User: How does a small protein grip a surface that mixes oily side chains, charges and exposed backbone? My target is an RpiR family transcriptional regulator from Zymomonas.

Target sequence: MKAHKVKKDTSNLAILIHQASENFTQAERRIAQILFASDMMAGLETVAKLGAKAKVSGPTVLRFVSKLGFSSFPEFQASLRGELYQKLIYNTPQNQDDTANHVSDRPAVASVLQEADSFFENCMHRTLQQINACELEDVTELLADCSRNVYIVGNHLTHPIAELFWYQLHRLRPRTHLVQNNAFTPYEQLIDSGRRDILLLFDICHYQEDIALLAEQAHQRRTTIILITDPKLSPVSRLAHHVLTCDFTLFTSHESLVPCLVMVELLAASLEKKLGADALIRQQNIEKAEQDLKEKHLFPRPPQN

Starting minibinder: MSRRERRVESLLEYFPDKEWIREVLKTVDYDEMREIFLENPGEERYKKLVEFVKKRYPDLDDDEVEIAIILIFWVVSPN

Structure prediction before any mutation:
Amino acid sequence: MKAHKVKKDTSNLAILIHQASENFTQAERRIAQILFASDMMAGLETVAKLGAKAKVSGPTVLRFVSKLGFSSFPEFQASLRGELYQKLIYNTPQNQDDTANHVSDRPAVASVLQEADSFFENCMHRTLQQINACELEDVTELLADCSRNVYIVGNHLTHPIAELFWYQLHRLRPRTHLVQNNAFTPYEQLIDSGRRDILLLFDICHYQEDIALLAEQAHQRRTTIILITDPKLSPVSRLAHHVLTCDFTLFTSHESLVPCLVMVELLAASLEKKLGADALIRQQNIEKAEQDLKEKHLFPRPPQN
Amino acid sequence: MSRRERRVESLLEYFPDKEWIREVLKTVDYDEMREIFLENPGEERYKKLVEFVKKRYPDLDDDEVEIAIILIFWVVSPN
Repeated sequence: MKAHKVKKDTSNLAILIHQASENFTQAERRIAQILFASDMMAGLETVAKLGAKAKVSGPTVLRFVSKLGFSSFPEFQASLRGELYQKLIYNTPQNQDDTANHVSDRPAVASVLQEADSFFENCMHRTLQQINACELEDVTELLADCSRNVYIVGNHLTHPIAELFWYQLHRLRPRTHLVQNNAFTPYEQLIDSGRRDILLLFDICHYQEDIALLAEQAHQRRTTIILITDPKLSPVSRLAHHVLTCDFTLFTSHESLVPCLVMVELLAASLEKKLGADALIRQQNIEKAEQDLKEKHLFPRPPQN
Repeated sequence: MSRRERRVESLLEYFPDKEWIREVLKTVDYDEMREIFLENPGEERYKKLVEFVKKRYPDLDDDEVEIAIILIFWVVSPN
């Protein structure tokens, strides 16, 4: 028991990697991708074998661990083993129904409620703990520049979250656009984007080729790319100017979007605070416009739903 | 293929030259590992897990035993 609070893992290599990632070369990003894709298990190998898997040299691996703040690969590896062991001890005993046959032999609602109590608390806590504060501030600064167009897109899993974020952002600042990522016109919606504009992408878990193509288009147009992804890092991360990660985990047998929702609400709150009076004025203007239309009887009843 | 079997095969991709990892992950008694874990809370837990793994796989050195325990419990972890 090395830490004061066992529930708070104070040494999280994923957090260190994300905090250092703005300074990574493309070769160092490949190492990070291999580590995340293996839930850090690839870090238990030698320098030479980790380098081979990531298609980089041994010296590049050593520079990567040095950028994380470690003085040697053995020091990095000792920290990794300690973290992985602590995660297993802390998180495993509460849910040791290993290959439980779908929990069909138990009252379904009671079982789900029991799992939910710790699952949602833990996933929200881990998401908040891994947020790079400097990255969050940089993203907030970009979004606070209301002269920039912000284009928001999600994959089929995260599109509802992208729509929610667009709604929140639209009420705080002008020039916000929800990109419809369907089969027909996603690329046409970015044709006017440029160097001053922002593409904010949600690419989590099941990385889609069409999201990668939109990122490539934005890259070619020199549009700033903000990526919200999971710790395994979407391939889009090689093009992203800013990366924010959600601790994306399964609840029972399905991916939970709760960490992504936490990120969206955090960004909106951070932006609202940054904009201050400008956000309040915009919200009041929206309310006044709605009230004026109701007083002219253009909408004599609320929307039907 | 069970979730356990899928996770084992996924791990083996990252350790292609380590035949001892394949042997451990495919032959260890996961139920026994789980029972040792549950019956021995606190600081005693690690010692008991190490004793079990060393007894079952006596050719592993101390670092390999620690890695084995990590990989075994990663395979059965809910997350």

Advisor: It has to cover nonpolar patches while finding partners for the polar groups it takes out of water. All structures and outcomes here are predicted rather than measured. Each mutant is compared with the baseline, the best design so far.

User: What does L11F do in the binder's first helix?

Advisor: The predicted effect is negative. L11 rests against target M41, while the mutant cannot be placed reliably. The ring may be too bulky there.

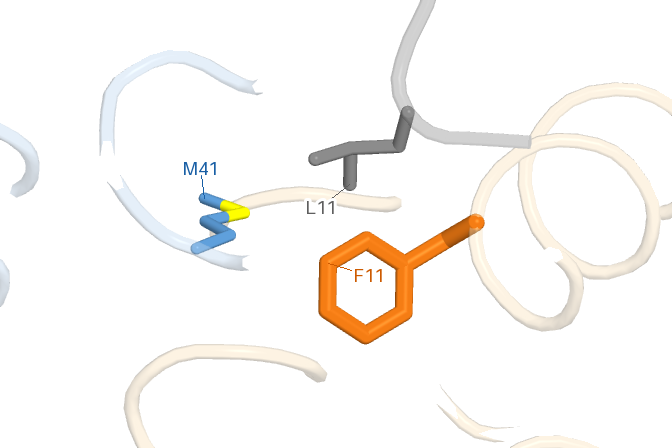
L11F near target M41, with the old side chain gray, the new one orange and target residues blue. These views use one predicted model apiece and draw its polar contacts as dashes; the discussion ignores those that don't recur across predictions.

User: And F37I, in helix 3?

Advisor: Predicted affinity rises, making this the baseline. F37 lay against target I89; isoleucine meets P93 in a shifted pose. Binder R34 gains a hydrogen bond to target N95, and binder R45 to the backbone of target L88 and N91. The smaller side chain may let those bonds form.

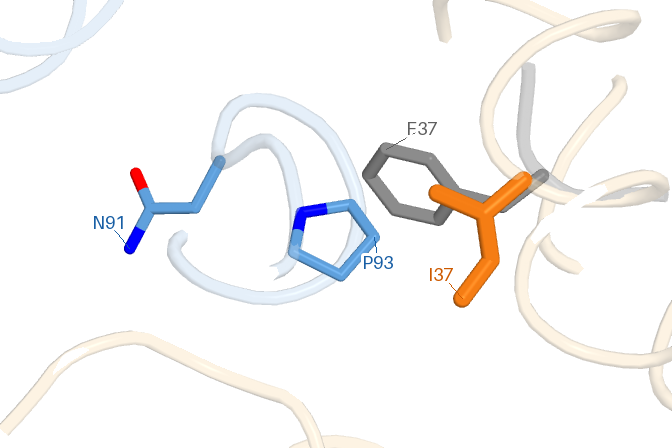
F37I near target N91 and P93, with the old binder overlaid on the new pose.

User: What about F73M, in helix 5?

Advisor: It is inferior by the score. The ring touched target K87, L88 and N91; methionine touches Y85, L88 and I89. The binder shifts and loses its hydrogen bonds to target N95 and L88, which may explain the cost.

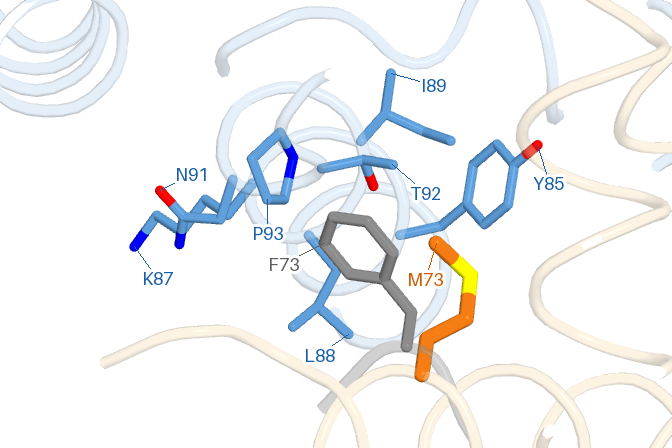
F73M among target Y85, K87, L88, I89 and N91.

User: How does P41Y fare, in the loop after helix 3?

Advisor: The predicted effect is positive, and it is kept. Proline had no stable partner, whereas tyrosine lies against target Y90, N122 and H125 and hydrogen-bonds to H125. Binder G42 also gains a backbone hydrogen bond with target I89. Both the added ring and a freer backbone could help.

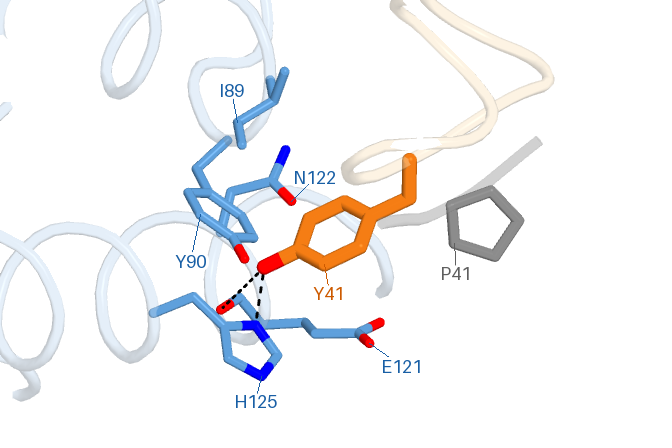
P41Y beside target I89, Y90, N122 and H125.

User: And K18S, in the loop after helix 1?

Advisor: Predicted affinity is about level, so K18 stays. Serine gives up the salt bridge to target E45, and binder D17 loses its bridge to target K49. These charge pairs seem to add little, perhaps because water competes for them.

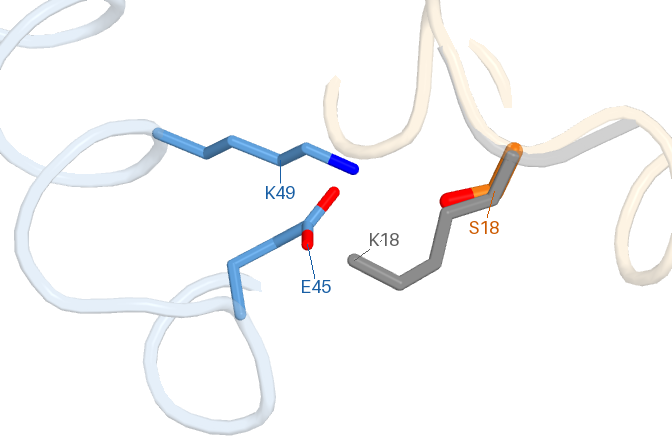
K18S near target E45 and K49, with the old binder overlaid on the new pose.

User: What happens with L11S+L38I, in helices 1 and 3?

Advisor: Predicted affinity falls sharply. Binder positions 11 and 15 both lose target M41, and position 38 loses its faint contact with target T92 and P93. Uncovering the oily methionine is a plausible cause, but neither mutation is tested alone.

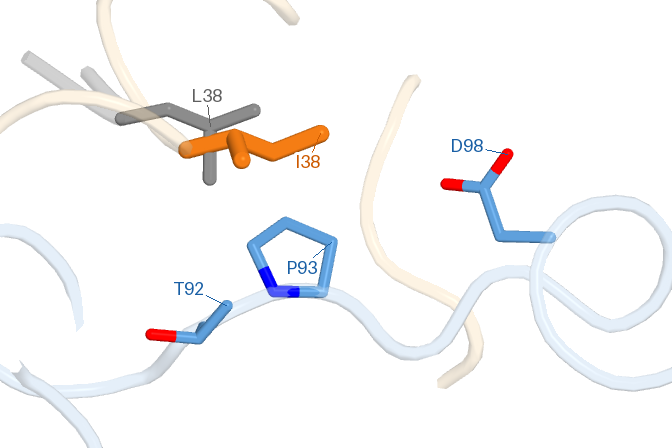
L38I near target T92, P93 and D98.

User: What about E43S, in helix 4?

Advisor: It is far inferior by the score. Both side chains only graze target Y85, and binder E66 even gains a salt bridge to target R81. The contacts do not explain this result.

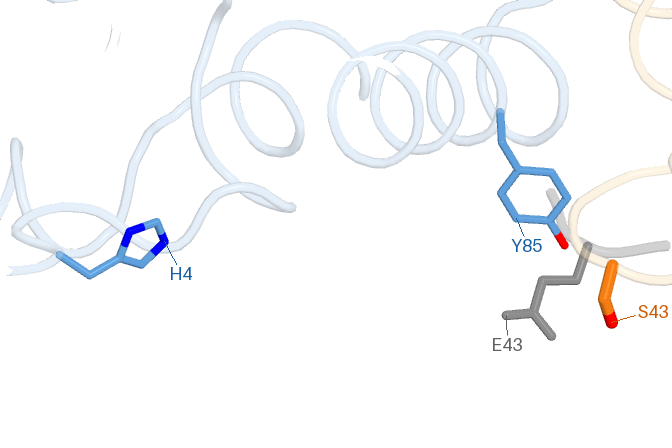
E43S near target H4 and Y85.

User: And P16H+E43F, pairing a loop mutation with that position?

Advisor: The predicted effect is strongly negative. Histidine loses proline's slight contact with target E45, while phenylalanine reaches target P231. New salt bridges appear, but binder Y14 and F15 part from target I34 and M41, respectively. The blame cannot be divided, though both mutants lacking E43 fare badly.

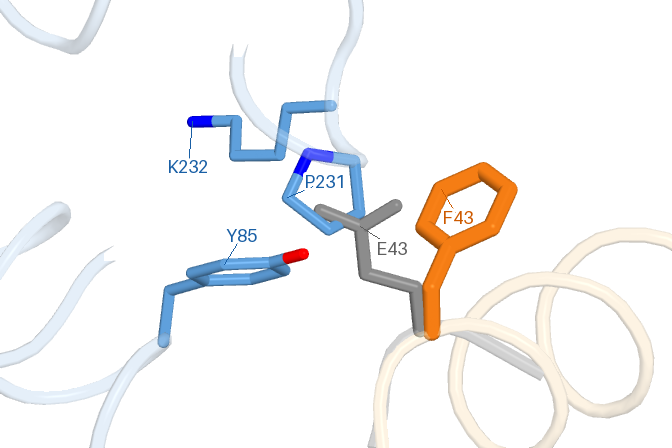
E43F near target Y85, P231 and K232, with the old binder overlaid on the new pose.

User: What does E13Q do in helix 1?

Advisor: The predicted effect is neutral, so E13 remains. Glutamine turns a glancing contact with target K53 into a hydrogen bond, possibly offset by lost charge attraction.

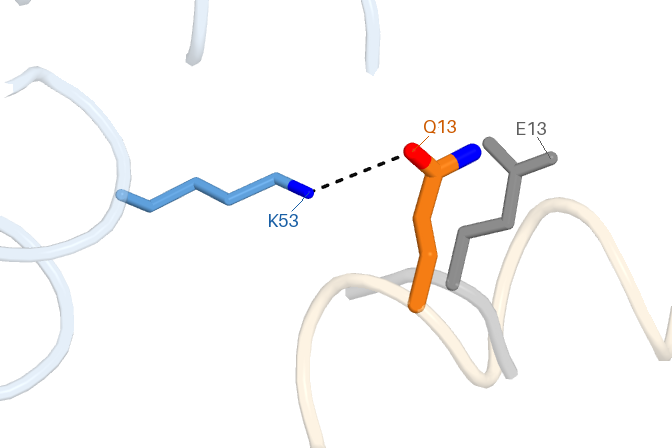
E13Q beside target K53.

User: And R34Y, in helix 3?

Advisor: It roughly ties by the score and is not kept. Arginine hydrogen-bonded to target N95; tyrosine lies against P93 and N95 and bonds to their backbone. Binder Y41 meanwhile loses its packing against target H125, so gains and losses may cancel.

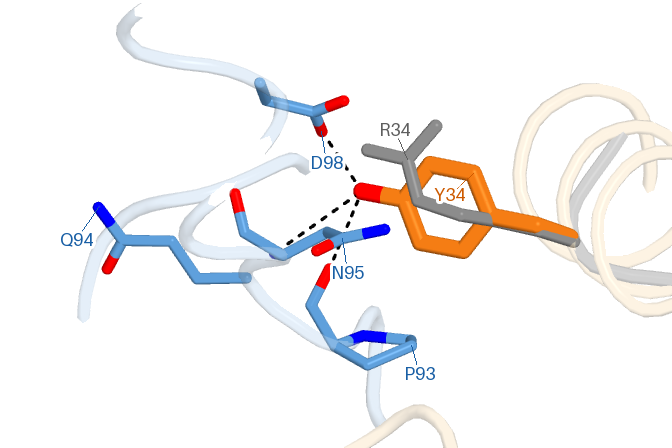
R34Y near target P93, Q94 and N95, with the old binder overlaid on the new pose.

User: How about the loop mutation G42V?

Advisor: Predicted affinity falls steeply. Glycine's backbone hydrogen bond with target I89 gives way to valine touching Y90. The pose moves, separating binder Y41 from target Y90 and binder I37 from target P93. Having no side chain probably lets glycine approach more closely.

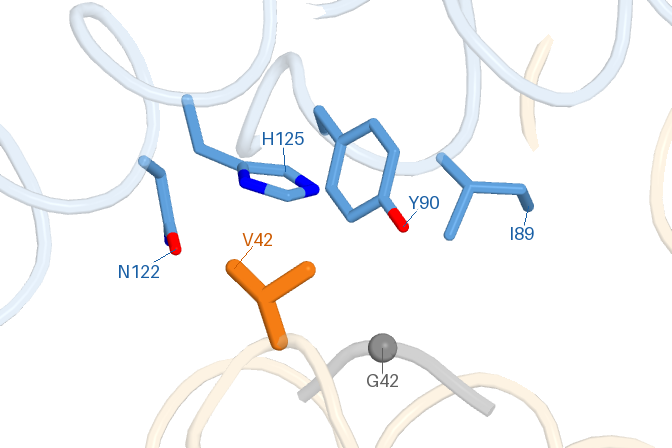
G42V among target I89, Y90, N122 and H125.

User: What does I37R do?

Advisor: The predicted effect is negative. Arginine contacts target I89 instead of P93, and in the shifted pose binder Y41 stops packing against target Y90 and H125. Phenylalanine here also met target I89, suggesting that larger residues seat the binder less well.

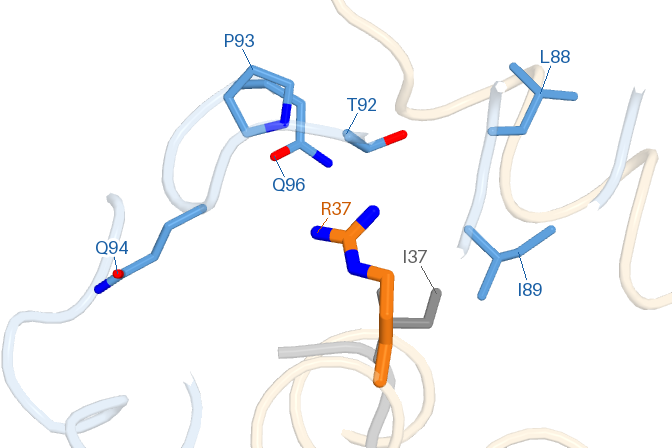
I37R near target I89 and P93, with the old binder overlaid on the new pose.

User: And Y41W?

Advisor: Predicted affinity holds about steady, so tyrosine stays. Tryptophan keeps target Y90 and N122 but trades H125, hydrogen bond included, for E121. An aromatic surface may matter more than that particular bond.

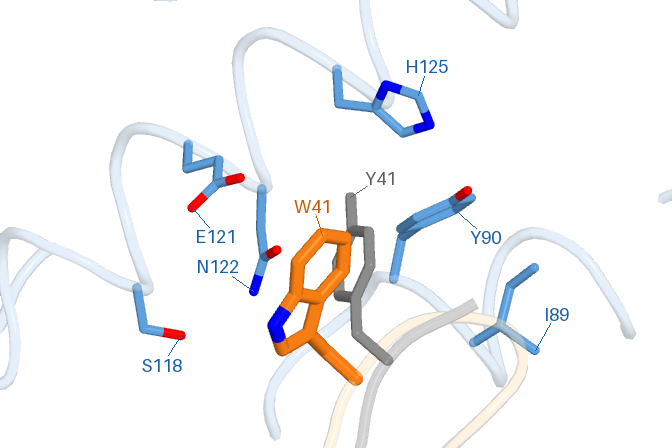
Y41W among target Y90, E121, N122 and H125.

User: What about R45W, in helix 4?

Advisor: By the score it is far inferior. Arginine hydrogen-bonded to the backbone of target L88, I89 and N91, whereas the mutant yields no trustworthy placement. Tryptophan has one side-chain donor and probably cannot replace arginine's several.

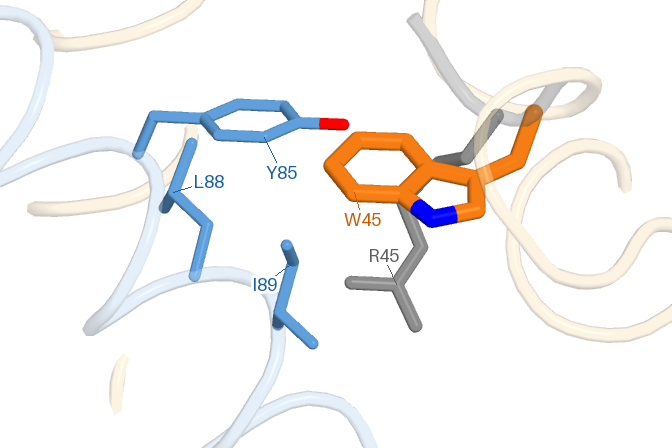
R45W near target Y85, L88 and I89, with the old binder overlaid on the new pose.

User: How does F73M fare now that the baseline carries Y41?

Advisor: Predicted affinity falls again. Phenylalanine spanned target K87, L88, N91 and P93; methionine retains only L88. Binder Y41 loses packing and G42 its backbone bond, so the rigid ring appears to support contacts beyond its own.

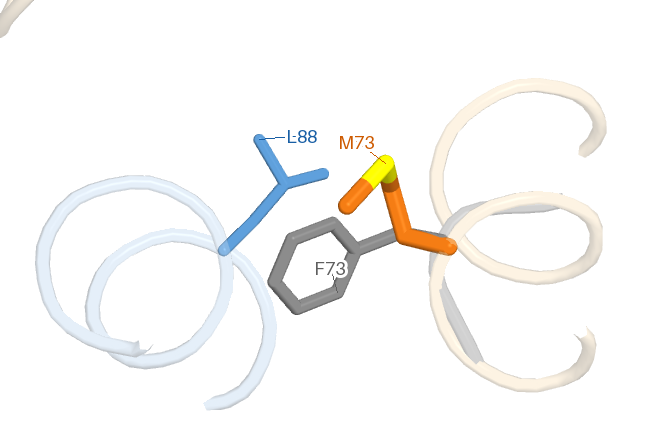
F73M beside target L88, with the old binder overlaid on the new pose.

User: And I70L+P78A, in helix 5 and the tail?

Advisor: The pair is superior by the score and becomes the baseline. Position 70 keeps target L84 and swaps M41 for L88. Proline lay against target P93, Q94 and Q96, while alanine only brushes N95. Leucine may fit the oily patch better, or alanine may relax the tail; neither is isolated.

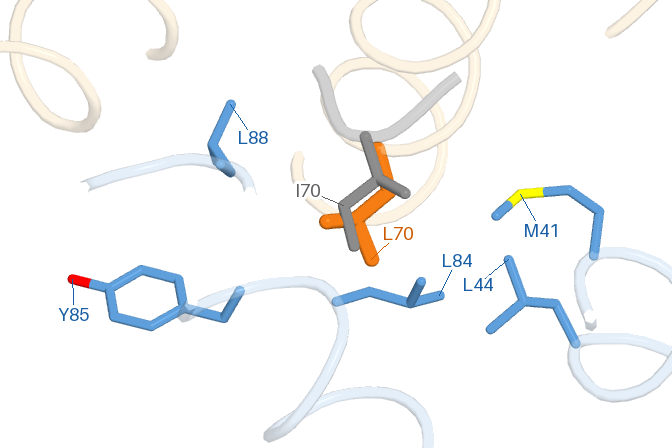
I70L among target M41, L84 and L88.

User: Which design is best overall?

Advisor: The one carrying F37I+P41Y+I70L+P78A. It is far superior to the start by the score, and its interface is predicted with confidence.

Its sequence: MSRRERRVESLLEYFPDKEWIREVLKTVDYDEMREIILENYGEERYKKLVEFVKKRYPDLDDDEVEIAILLIFWVVSAN

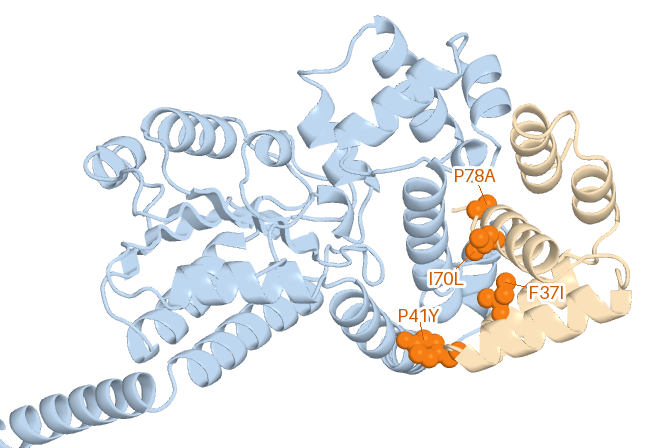
The whole final complex, with the target pale blue, the binder pale orange and the side chains that differ from the start as orange spheres.

User: So what does this target want from a binder?

Advisor: The predictions favor nonpolar cover for two patches: binder L11, L71 and W74 on target M41, and binder L70 and F73 around target L88. They also favor hydrogen bonds to the target backbone between L88 and N91, supplied by arginine at binder position 45 and glycine at 42. Alongside these belong a compact isoleucine at 37, against target P93, and an aromatic ring at 41, against target Y90.

Binder positions 13, 18 and 34 tolerate the substitutions tried. The predictions argue against bulkier residues at 11, 37 or 42, methionine at 73 and tryptophan at 45, and against replacing E43, although its role is unexplained.